The target is a putative excisionase from Hyphomicrobiales, possibly a single domain of the full protein. The site of interest combines two helical stretches with loop residues near either end of the chain.

Target sequence: MDNYKTIVSISEIAHEYGVSRTTIYAEIKAKRLTAKKLGNRTLIRRTDAEAWYAALPDLDTSREAA

Starting antibody Fv: VH: EVQLQQSGPELVKPGASVKMSCKASGYTSTNAFVNWVKQSHGKSLEWIGRIYVKVDKTFYNQKFKGKATLTVDKSSRTAHMELRSLTSADSALYFCVRRDLDDPYLTGYWGQGTTVTVSS VL: DILLTQSPAILSVSPGERVSFSCRASQSVSSPLHWYQQRTNGSPRLVIKYASTLDSGIPSRFSGSGSGTDFTLSINSVESEDIADYYCQQNIGLRSTFGGGTKLEIK

Backbone model:
């Protein structure tokens, strides 16, 4: 029974977080999202994705006059 | 290995605030979430929110926004939850739950709970 | 926004019987689902993690199965120490949701 994976693909994380695969690749390249490579596969731990999302800045509206 | 000690029971008046603590001992890291869970009469469990210790970022169940405030003191390894404007509906058992993100097979360590009783 | 519905509210069985607990999610997601045991006056204790993985120290009579929206916790041969409330829990992104619980009683 393989109904949940602790290590997931870029496509799976993109789907789960509602972002594009291109965004996930960019975050990995920027080293904000930890990933590992096994051959031609990119492997992402779910807990690293959780840490990545938790560390993203909050949406904050800056005042233009300031 | 990780042990969580929560502060003692609270008997408080309606309208007051209460701040409870959850202190971690043993081997801990800052790459962790501290979650808070309410257990009401009838035994239901509700997730209140969590704080990501590393960057002090909080995430709340919408139901508890404005009711609960989560903070953490990294140097003392102590997380706090403040509940404000207490009513009898806030009388419950409150758990803290620490989850270390460097160990993906651990879903959390639970404290013993803090009982809050709002006197009528 | 995922609701977890546990059924039935109460299971009454004799010692040695097989029992199954049901947890249904309102939406199908590939999110972790966990099962907790809570004995009277105790804190919840993890029993099954990631739908089917036994947590350390949990007897092998416990098992978990299911995917998508339907999840099951089973005890092959119920013992008196298994009297407790059982909860499913799912994390969706950074949010967490608990089921309403199922009470296990021994006749």
């Amino acid at each position: 029974m393989d109904n949940y994976k602790t290590i997931v693909s870029i496509s799976e994380i993109a789907h789960e977080y509602g972002v594009s695969r291109t965004t996930i690749y960019a975050e990995i390249k920027a080293k904000r999202l930890t990933a590992k490579k096994l051959g031609n596969r990119t492997l992402i731990r779910r807990t690293d994705a959780e840490a990545w999302y938790a560390a993203l800045p909050d949406l904050d509206t800056s005042r233009e006059a300031a | 290995e990780v042990q969580l000690q929560q502060s003692g029971p609270e008997l408080v008046k309606p309208g007051a605030s209460v701040k409870m603590s959850c202190k971690a001992s043993g081997y801990t890291s800052t790459n962790a979430f501290v979650n808070w869970v309410k257990q009401s009469h009838g035994k239901s469990l509700e997730w209140i929110g969590r704080i990501y210790v590393k960057v002090d970022k909080t995430f709340y169940n919408q139901k508890f926004k404005g009711k609960a405030t989560l903070t953490v003191d990294k140097s003392s390894r102590t997380a706090h939850m403040e509940l404000r404007s207490l009513t009898s509906a806030d009388s419950a058992l409150y758990f803290c739950v620490r989850r270390d993100l460097d160990d993906p097979y651990l879903t959390g360590y639970w404290g013993q709970g803090t009982t809050v009783t709002v006197s009528s | 926004d995922i609701l977890l519905t546990q059924s039935p509210a109460i299971l009454s069985v004799s010692p040695g019987e097989r029992v199954s607990f049901s947890c249904r999610a309102s939406q199908s997601v590939s999110s972790p689902l966990h099962w907790y045991q809570q004995r009277t006056n105790g804190s919840p204790r993890l029993v099954i993690k990631y739908a089917s993985t036994l947590d350390s120290g949990i007897p092998s009579r416990f098992s978990g199965s299911g995917s998508g929206t339907d999840f099951t916790l089973s005890i092959n041969s119920v013992e008196s120490e298994d009297i407790a409330d059982y909860y499913c829990q799912q994390n969706i992104g950074l949010r967490s949701t608990f089921g309403g619980g199922t009470k296990l009683e021994i006749k």

Numbering runs sequentially along each chain, and antibody residues are always marked heavy or light. Structures and effects alike are computed, not measured, with each effect drawn from a comparison of predicted interfaces. Each candidate is built on and judged against the template, the best design so far. The starting Fv, which the model cannot place reliably on the target, is the first template.

The first candidate changes heavy Y to S at position 105, in CDR-H3, and is predicted to be harmless, leaving binding about the same. The Fv lacks a dependable pose with either the ring or the small hydroxyl side chain. The template stays.

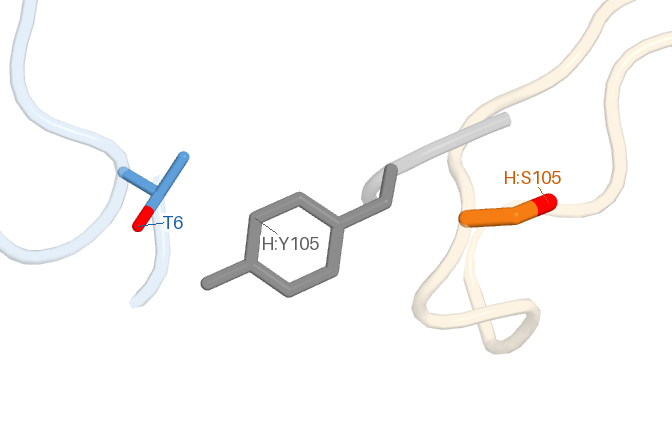
Heavy Y to S at position 105 is shown with target T6, with the old side chain gray, the new one orange and target residues blue. Each close-up shows one of several predicted models, with close polar atoms joined by dashes; the text goes by what most predictions agree on, which may be fewer bonds.

Next come heavy K to V at position 57 and D to Y at 102, with light Y to L at 50 and A to L at 51. The set is predicted to impair binding and is dropped. It makes the loops more hydrophobic, but neither design is placed reliably, so contacts cannot explain the decline.

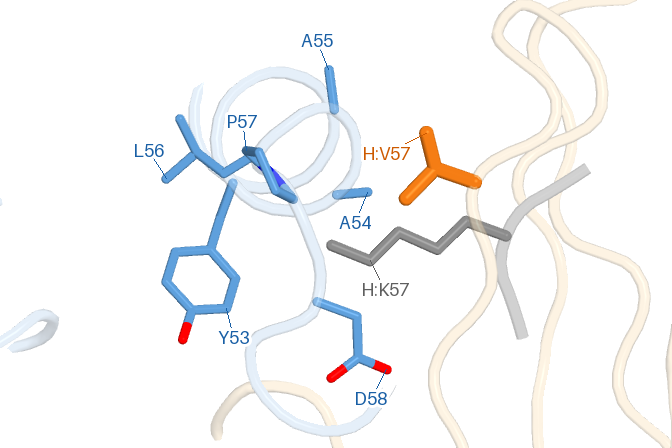
Heavy K to V at position 57 is shown with target Y53 through D58.

Light P to E at position 32, in CDR-L1, is predicted to improve binding. A defined pose appears, in which the glutamate lies against target R46 and forms a salt bridge with it. Proline offers no such charge, so this pairing plausibly helps anchor the Fv, even though the new acid sits close to target E50. This candidate becomes the template.

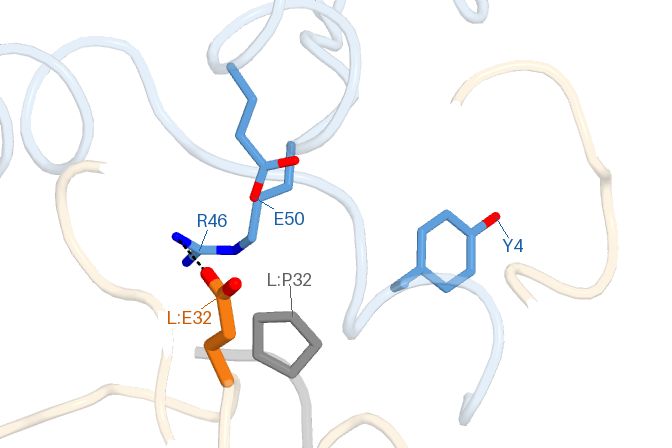
Light P to E at position 32 is shown with target Y4, R46 and E50.

Heavy F to T at position 33, Y to L at 52 and L to Y at 106, together with light E to R at 32, are strongly disfavored by the calculation. In the template, heavy F33 and Y52 cover target E50, A51 and A54 between them, and heavy L106 rests on target T47. The candidate removes both rings and reverses the charge facing target R46. Its pose becomes uncertain, and the blame cannot be divided.

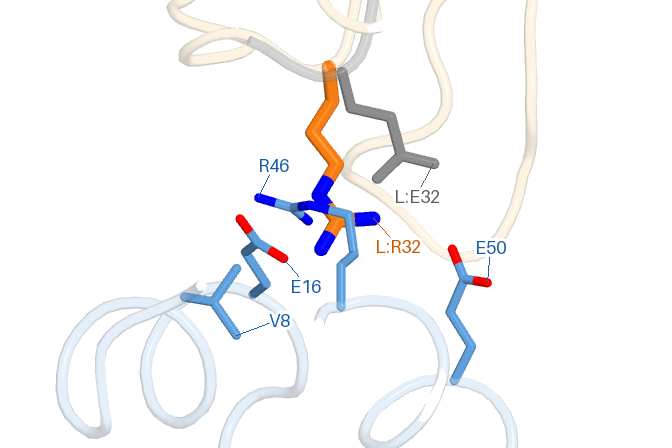
Light E to R at position 32, laid onto the template's pose, is shown with target V8, E16, R46 and E50.

Another candidate combines heavy Y to F at position 52, V to I at 55 and R to W at 99 with light E to A at 32. It is predicted to be harmful, and no reliable pose remains. The first two mutations are conservative changes over target A51, A54 and A55. The others remove the charges that paired heavy R99 with target E50 and light E32 with target R46, which seems the likelier cause.

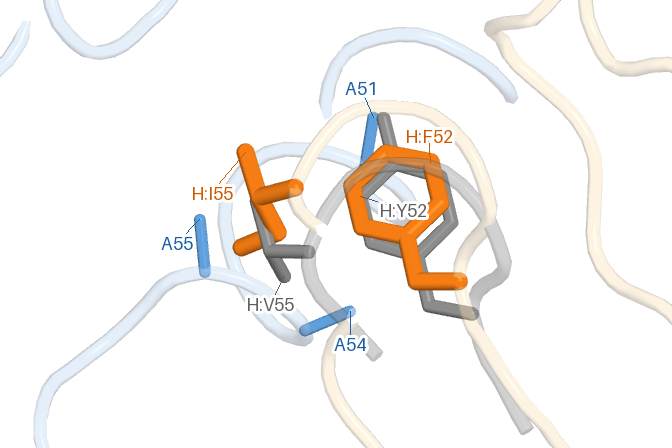
Heavy Y to F at position 52 and V to I at 55 are shown with target A51, A54 and A55.

With heavy N to R at position 31, V to K at 55 and L to F at 106, plus light E to L at 32, the calculation predicts impaired binding. The pose shifts. Heavy R31 gains a salt bridge to target D48, heavy K55 keeps the contact with target A55, and heavy F106 reaches target T6 as well as T47. Light L32 touches target E16 and R46 but cannot form a salt bridge, and light Y50 leaves target T6. The gains apparently do not cover these losses, and the template stands.

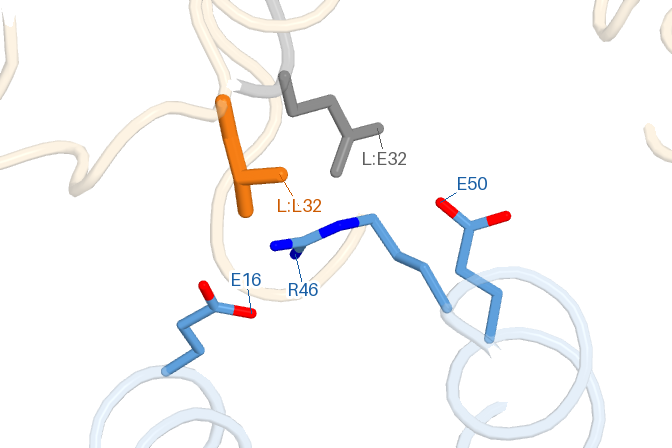
Light E to L at position 32 is shown with target E16, R46 and E50.

Heavy F to A at position 59, with light S to H at 52 and T to Y at 53, is favored by the calculation. Light Y53 reaches target D2, where the shorter threonine had no lasting contact. Heavy A59 gives up the phenylalanine's contact with target A54, and light H52 has no steady partner. As the pose shifts, heavy Y52 extends to target A55 and the heavy L101 backbone hydrogen-bonds to target T47, while heavy K57, light Y50 and light L94 lose some contacts. The benefit may come from the new ring or the repositioning. All three mutations enter the template.

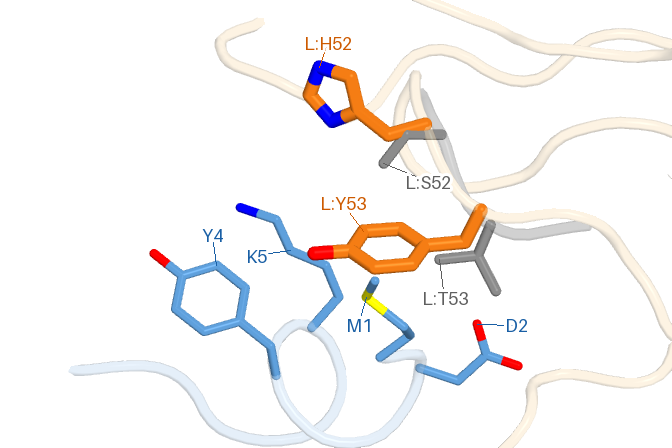
Light T to Y at position 53 and S to H at 52 are shown with target M1, D2, Y4 and K5, with the old binder laid onto the new pose.

Light I to L at position 92, in CDR-L3, is predicted to impair binding. The isoleucine lies against target E16, whereas the leucine holds no steady contact. The two are equal in size and similarly hydrophobic, so the position of the branch probably matters. Isoleucine is retained.

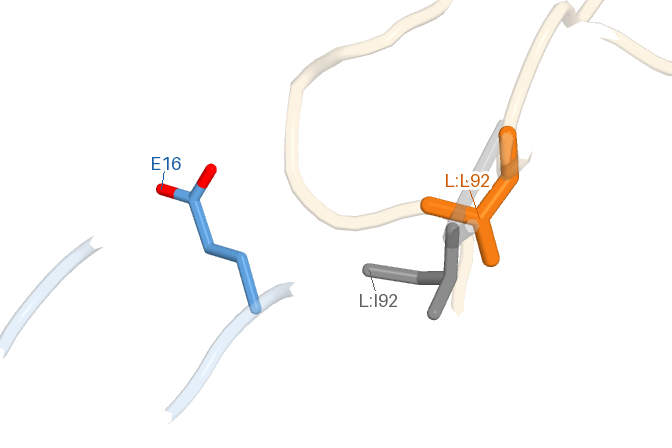
Light I to L at position 92 is shown with target E16.

The following candidate joins heavy L to G at position 106 with light S to D at 31 and I to L at 92. The calculation disfavors it. In a shifted pose, light D31 meets target N3 and Y4 and hydrogen-bonds to the Y4 backbone, while heavy P104 and Y105 reach target T6. However, heavy position 106 loses target T47, light position 92 again loses target E16, and light Y50 leaves target R46. Since light L92 is unfavorable alone, the other two mutations need not be at fault.

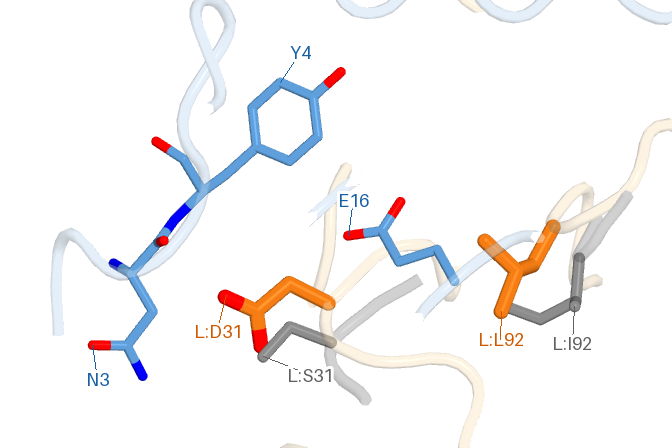
Light S to D at position 31 and I to L at 92 are shown with target N3, Y4 and E16, with the old binder laid onto the new pose.

Heavy L to G at position 101, P to L at 104 and Y to H at 105, along with light L to A at 94, are predicted to be very harmful. Heavy L101 had covered target T47 and A51, and light L94 target E50 and Y53, while heavy P104 and Y105 made little contact. Trimming both leucines strips nonpolar surface from the target helix, which may be why the model can no longer place the Fv.

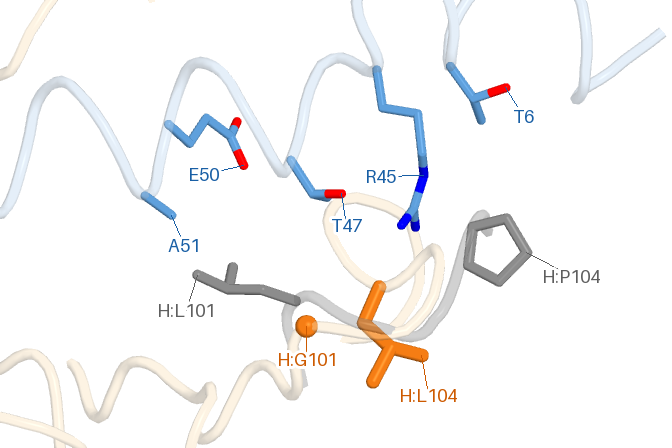
Heavy L to G at position 101 and P to L at 104, laid onto the template's pose, are shown with target T6, R45, T47, E50 and A51.

Three heavy mutations, Y to L at position 52, L to I at 101 and D to Y at 103, are together predicted to impair binding. Heavy L52 and I101 keep their predecessors' partners, and heavy Y103, like the aspartate, has none. The pose moves, giving heavy D102 a salt bridge to target R45 but pulling heavy V55 off target A55 and light Y50 off target R46. These mixed changes do not clearly explain the outcome.

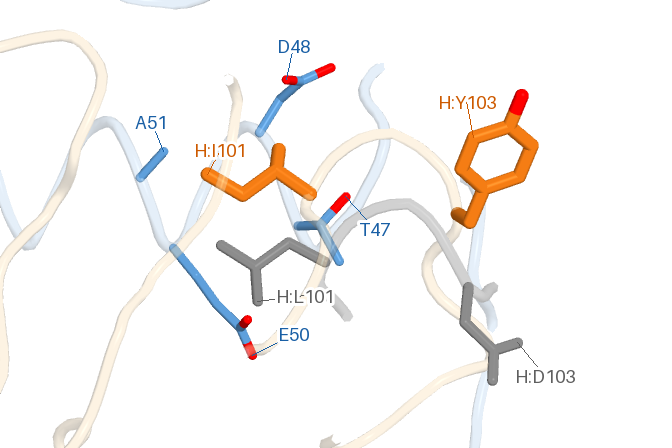
Heavy L to I at position 101 and D to Y at 103 are shown with target T47, D48, E50 and A51.

The calculation strongly disfavors heavy R to F at position 50, Y to K at 52 and K to L at 57, combined with light I to N at 92. No dependable pose survives. Heavy R50 only grazed the target, but heavy Y52 covered its alanine patch, heavy K57 paired with target D58, and light I92 lay against target E16. Putting a charge over the alanines while removing one from a salt bridge probably suits neither surface. The template is unchanged.

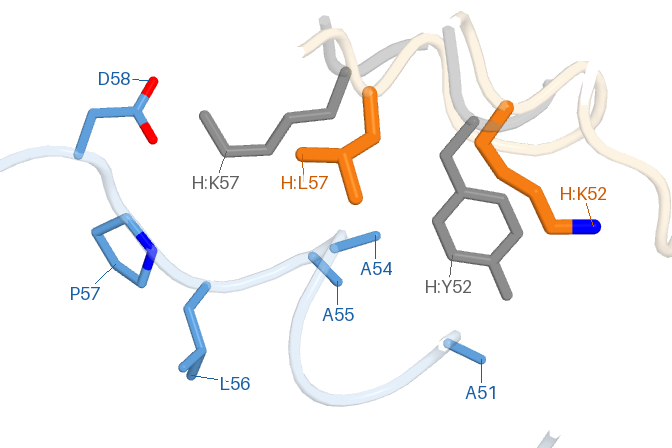
Heavy K to L at position 57 and Y to K at 52, laid onto the template's pose, are shown with target A51 and A54 through D58.

Heavy Y to S at position 105 and L to G at 106, with light S to D at 31 and E to R at 32, are predicted to be helpful. Light E32 had paired with target R46 at the price of sitting near target E16 and E50. Now light R32 forms salt bridges with both acids, and light D31 takes over target R46, although each still has a like charge nearby. Heavy S105 only brushes target Y4, but the heavy G106 backbone hydrogen-bonds to it. Light G93 gains a backbone-to-backbone hydrogen bond with target E16, while heavy L101 loses its bond to target T47.

Each of these mutations appeared earlier without a gain, so context evidently matters. One plausible reading is that light R32 benefits from an adjacent acid to satisfy target R46. All four pass into the template.

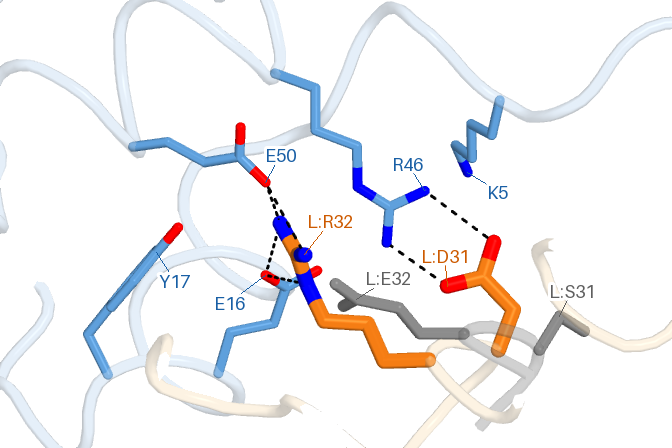
Light E to R at position 32 and S to D at 31 are shown with target K5, E16, Y17, R46 and E50.

A candidate carrying heavy Y to D at position 52 and G to W at 106, with light R to S at 32 and L to N at 94, is predicted to impair binding severely. The pose is no longer dependable. Serine cannot replace the salt bridges of light R32, and polar groups displace the hydrophobic ones over the target's alanines and Y17. Tryptophan may also crowd the close backbone approach to target Y4.

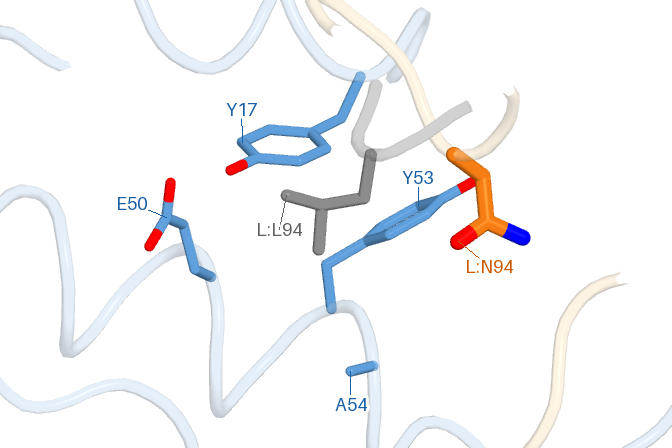
Light L to N at position 94, laid onto the template's pose, is shown with target Y17, E50, Y53 and A54.

Heavy Y to E at position 52, with light R to Y at 32, Y to L at 50 and L to V at 94, is strongly disfavored by the calculation. The charge serving target E16 and E50 is gone, as is the light Y50 ring that lay against target Y4 and R46. Light position 94 is shortened, and an acid replaces the ring on the alanine patch. Any of these could account for the unsettled pose.

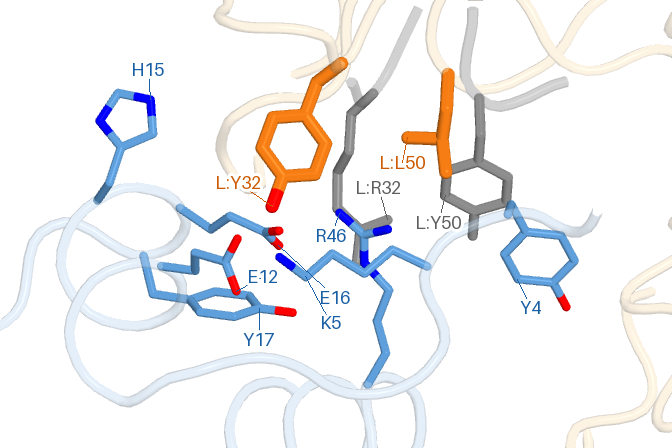
Light R to Y at position 32 and Y to L at 50, laid onto the template's pose, are shown with target Y4, K5, E12, H15, E16, Y17 and R46.

For heavy Y to P at position 52, with light R to K at 32 and Y to K at 53, the predicted harm to binding is large. The model finds no trustworthy placement. Light Y53 had spread over target D2, N3 and Y4 and hydrogen-bonded to the N3 backbone, and heavy Y52 had covered the alanines. Lysine keeps the charge at light position 32, though it may span the two target acids less well than arginine. With both tyrosines also removed, that remains untested.

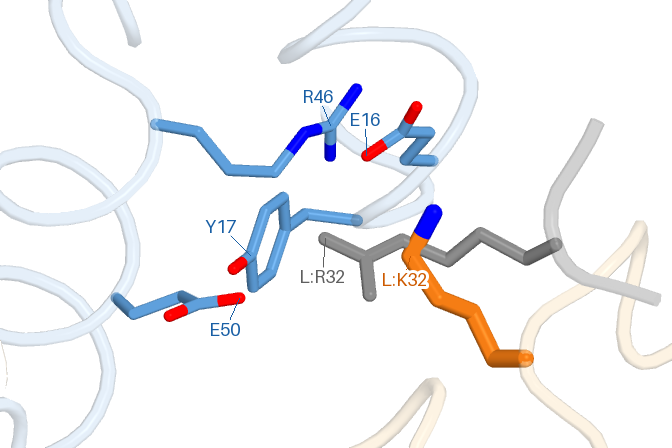
Light R to K at position 32 is shown with target E16, Y17, R46 and E50.

The best design is therefore the standing template, which has a confidently modelled interface and is predicted to bind far better than the start. It carries heavy A59, S105 and G106 and light D31, R32, H52 and Y53.

Final sequence: VH: EVQLQQSGPELVKPGASVKMSCKASGYTSTNAFVNWVKQSHGKSLEWIGRIYVKVDKTAYNQKFKGKATLTVDKSSRTAHMELRSLTSADSALYFCVRRDLDDPSGTGYWGQGTTVTVSS VL: DILLTQSPAILSVSPGERVSFSCRASQSVSDRLHWYQQRTNGSPRLVIKYAHYLDSGIPSRFSGSGSGTDFTLSINSVESEDIADYYCQQNIGLRSTFGGGTKLEIK

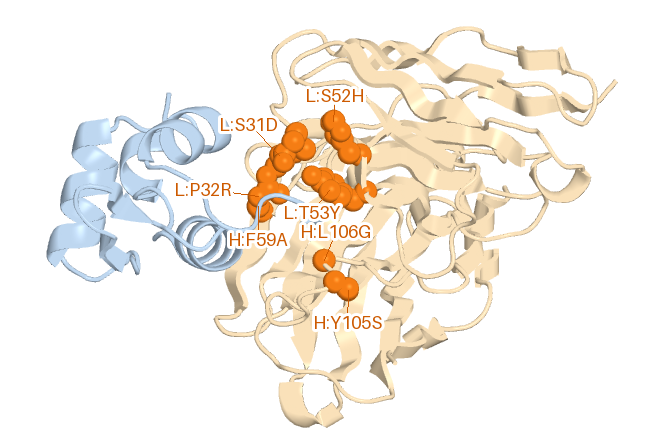
The whole final complex is shown with the target pale blue, the binder pale orange and the side chains that differ from the start as orange spheres.

The predictions favor a binder that matches the target's mixed charge cluster of E16, R46 and E50. An acid facing target R46 helps even as a lone mutation, and the best arrangement puts it at light position 31, with arginine at light 32 serving both target acids and heavy R99 also pairing with target E50. Beside this cluster, the calculation prefers isoleucine to leucine at light 92, and light L94 supplies hydrophobic contact with target Y17 and E50.

The target's A51, A54 and A55 appear to want broad, uncharged cover from heavy F33, Y52, V55 and L101. Its N-terminal loop takes aromatic rings at light 50 and 53, and target Y4 hydrogen-bonds to the backbone of heavy P104 and G106. The predictions argue against removing the charge at light 32, shrinking the contacting leucines at heavy 101 and light 94, or placing charges over the alanines. Every candidate that replaces heavy Y52 is disfavored, but these warnings all rest on combined mutations, so the cost of each alone remains uncertain.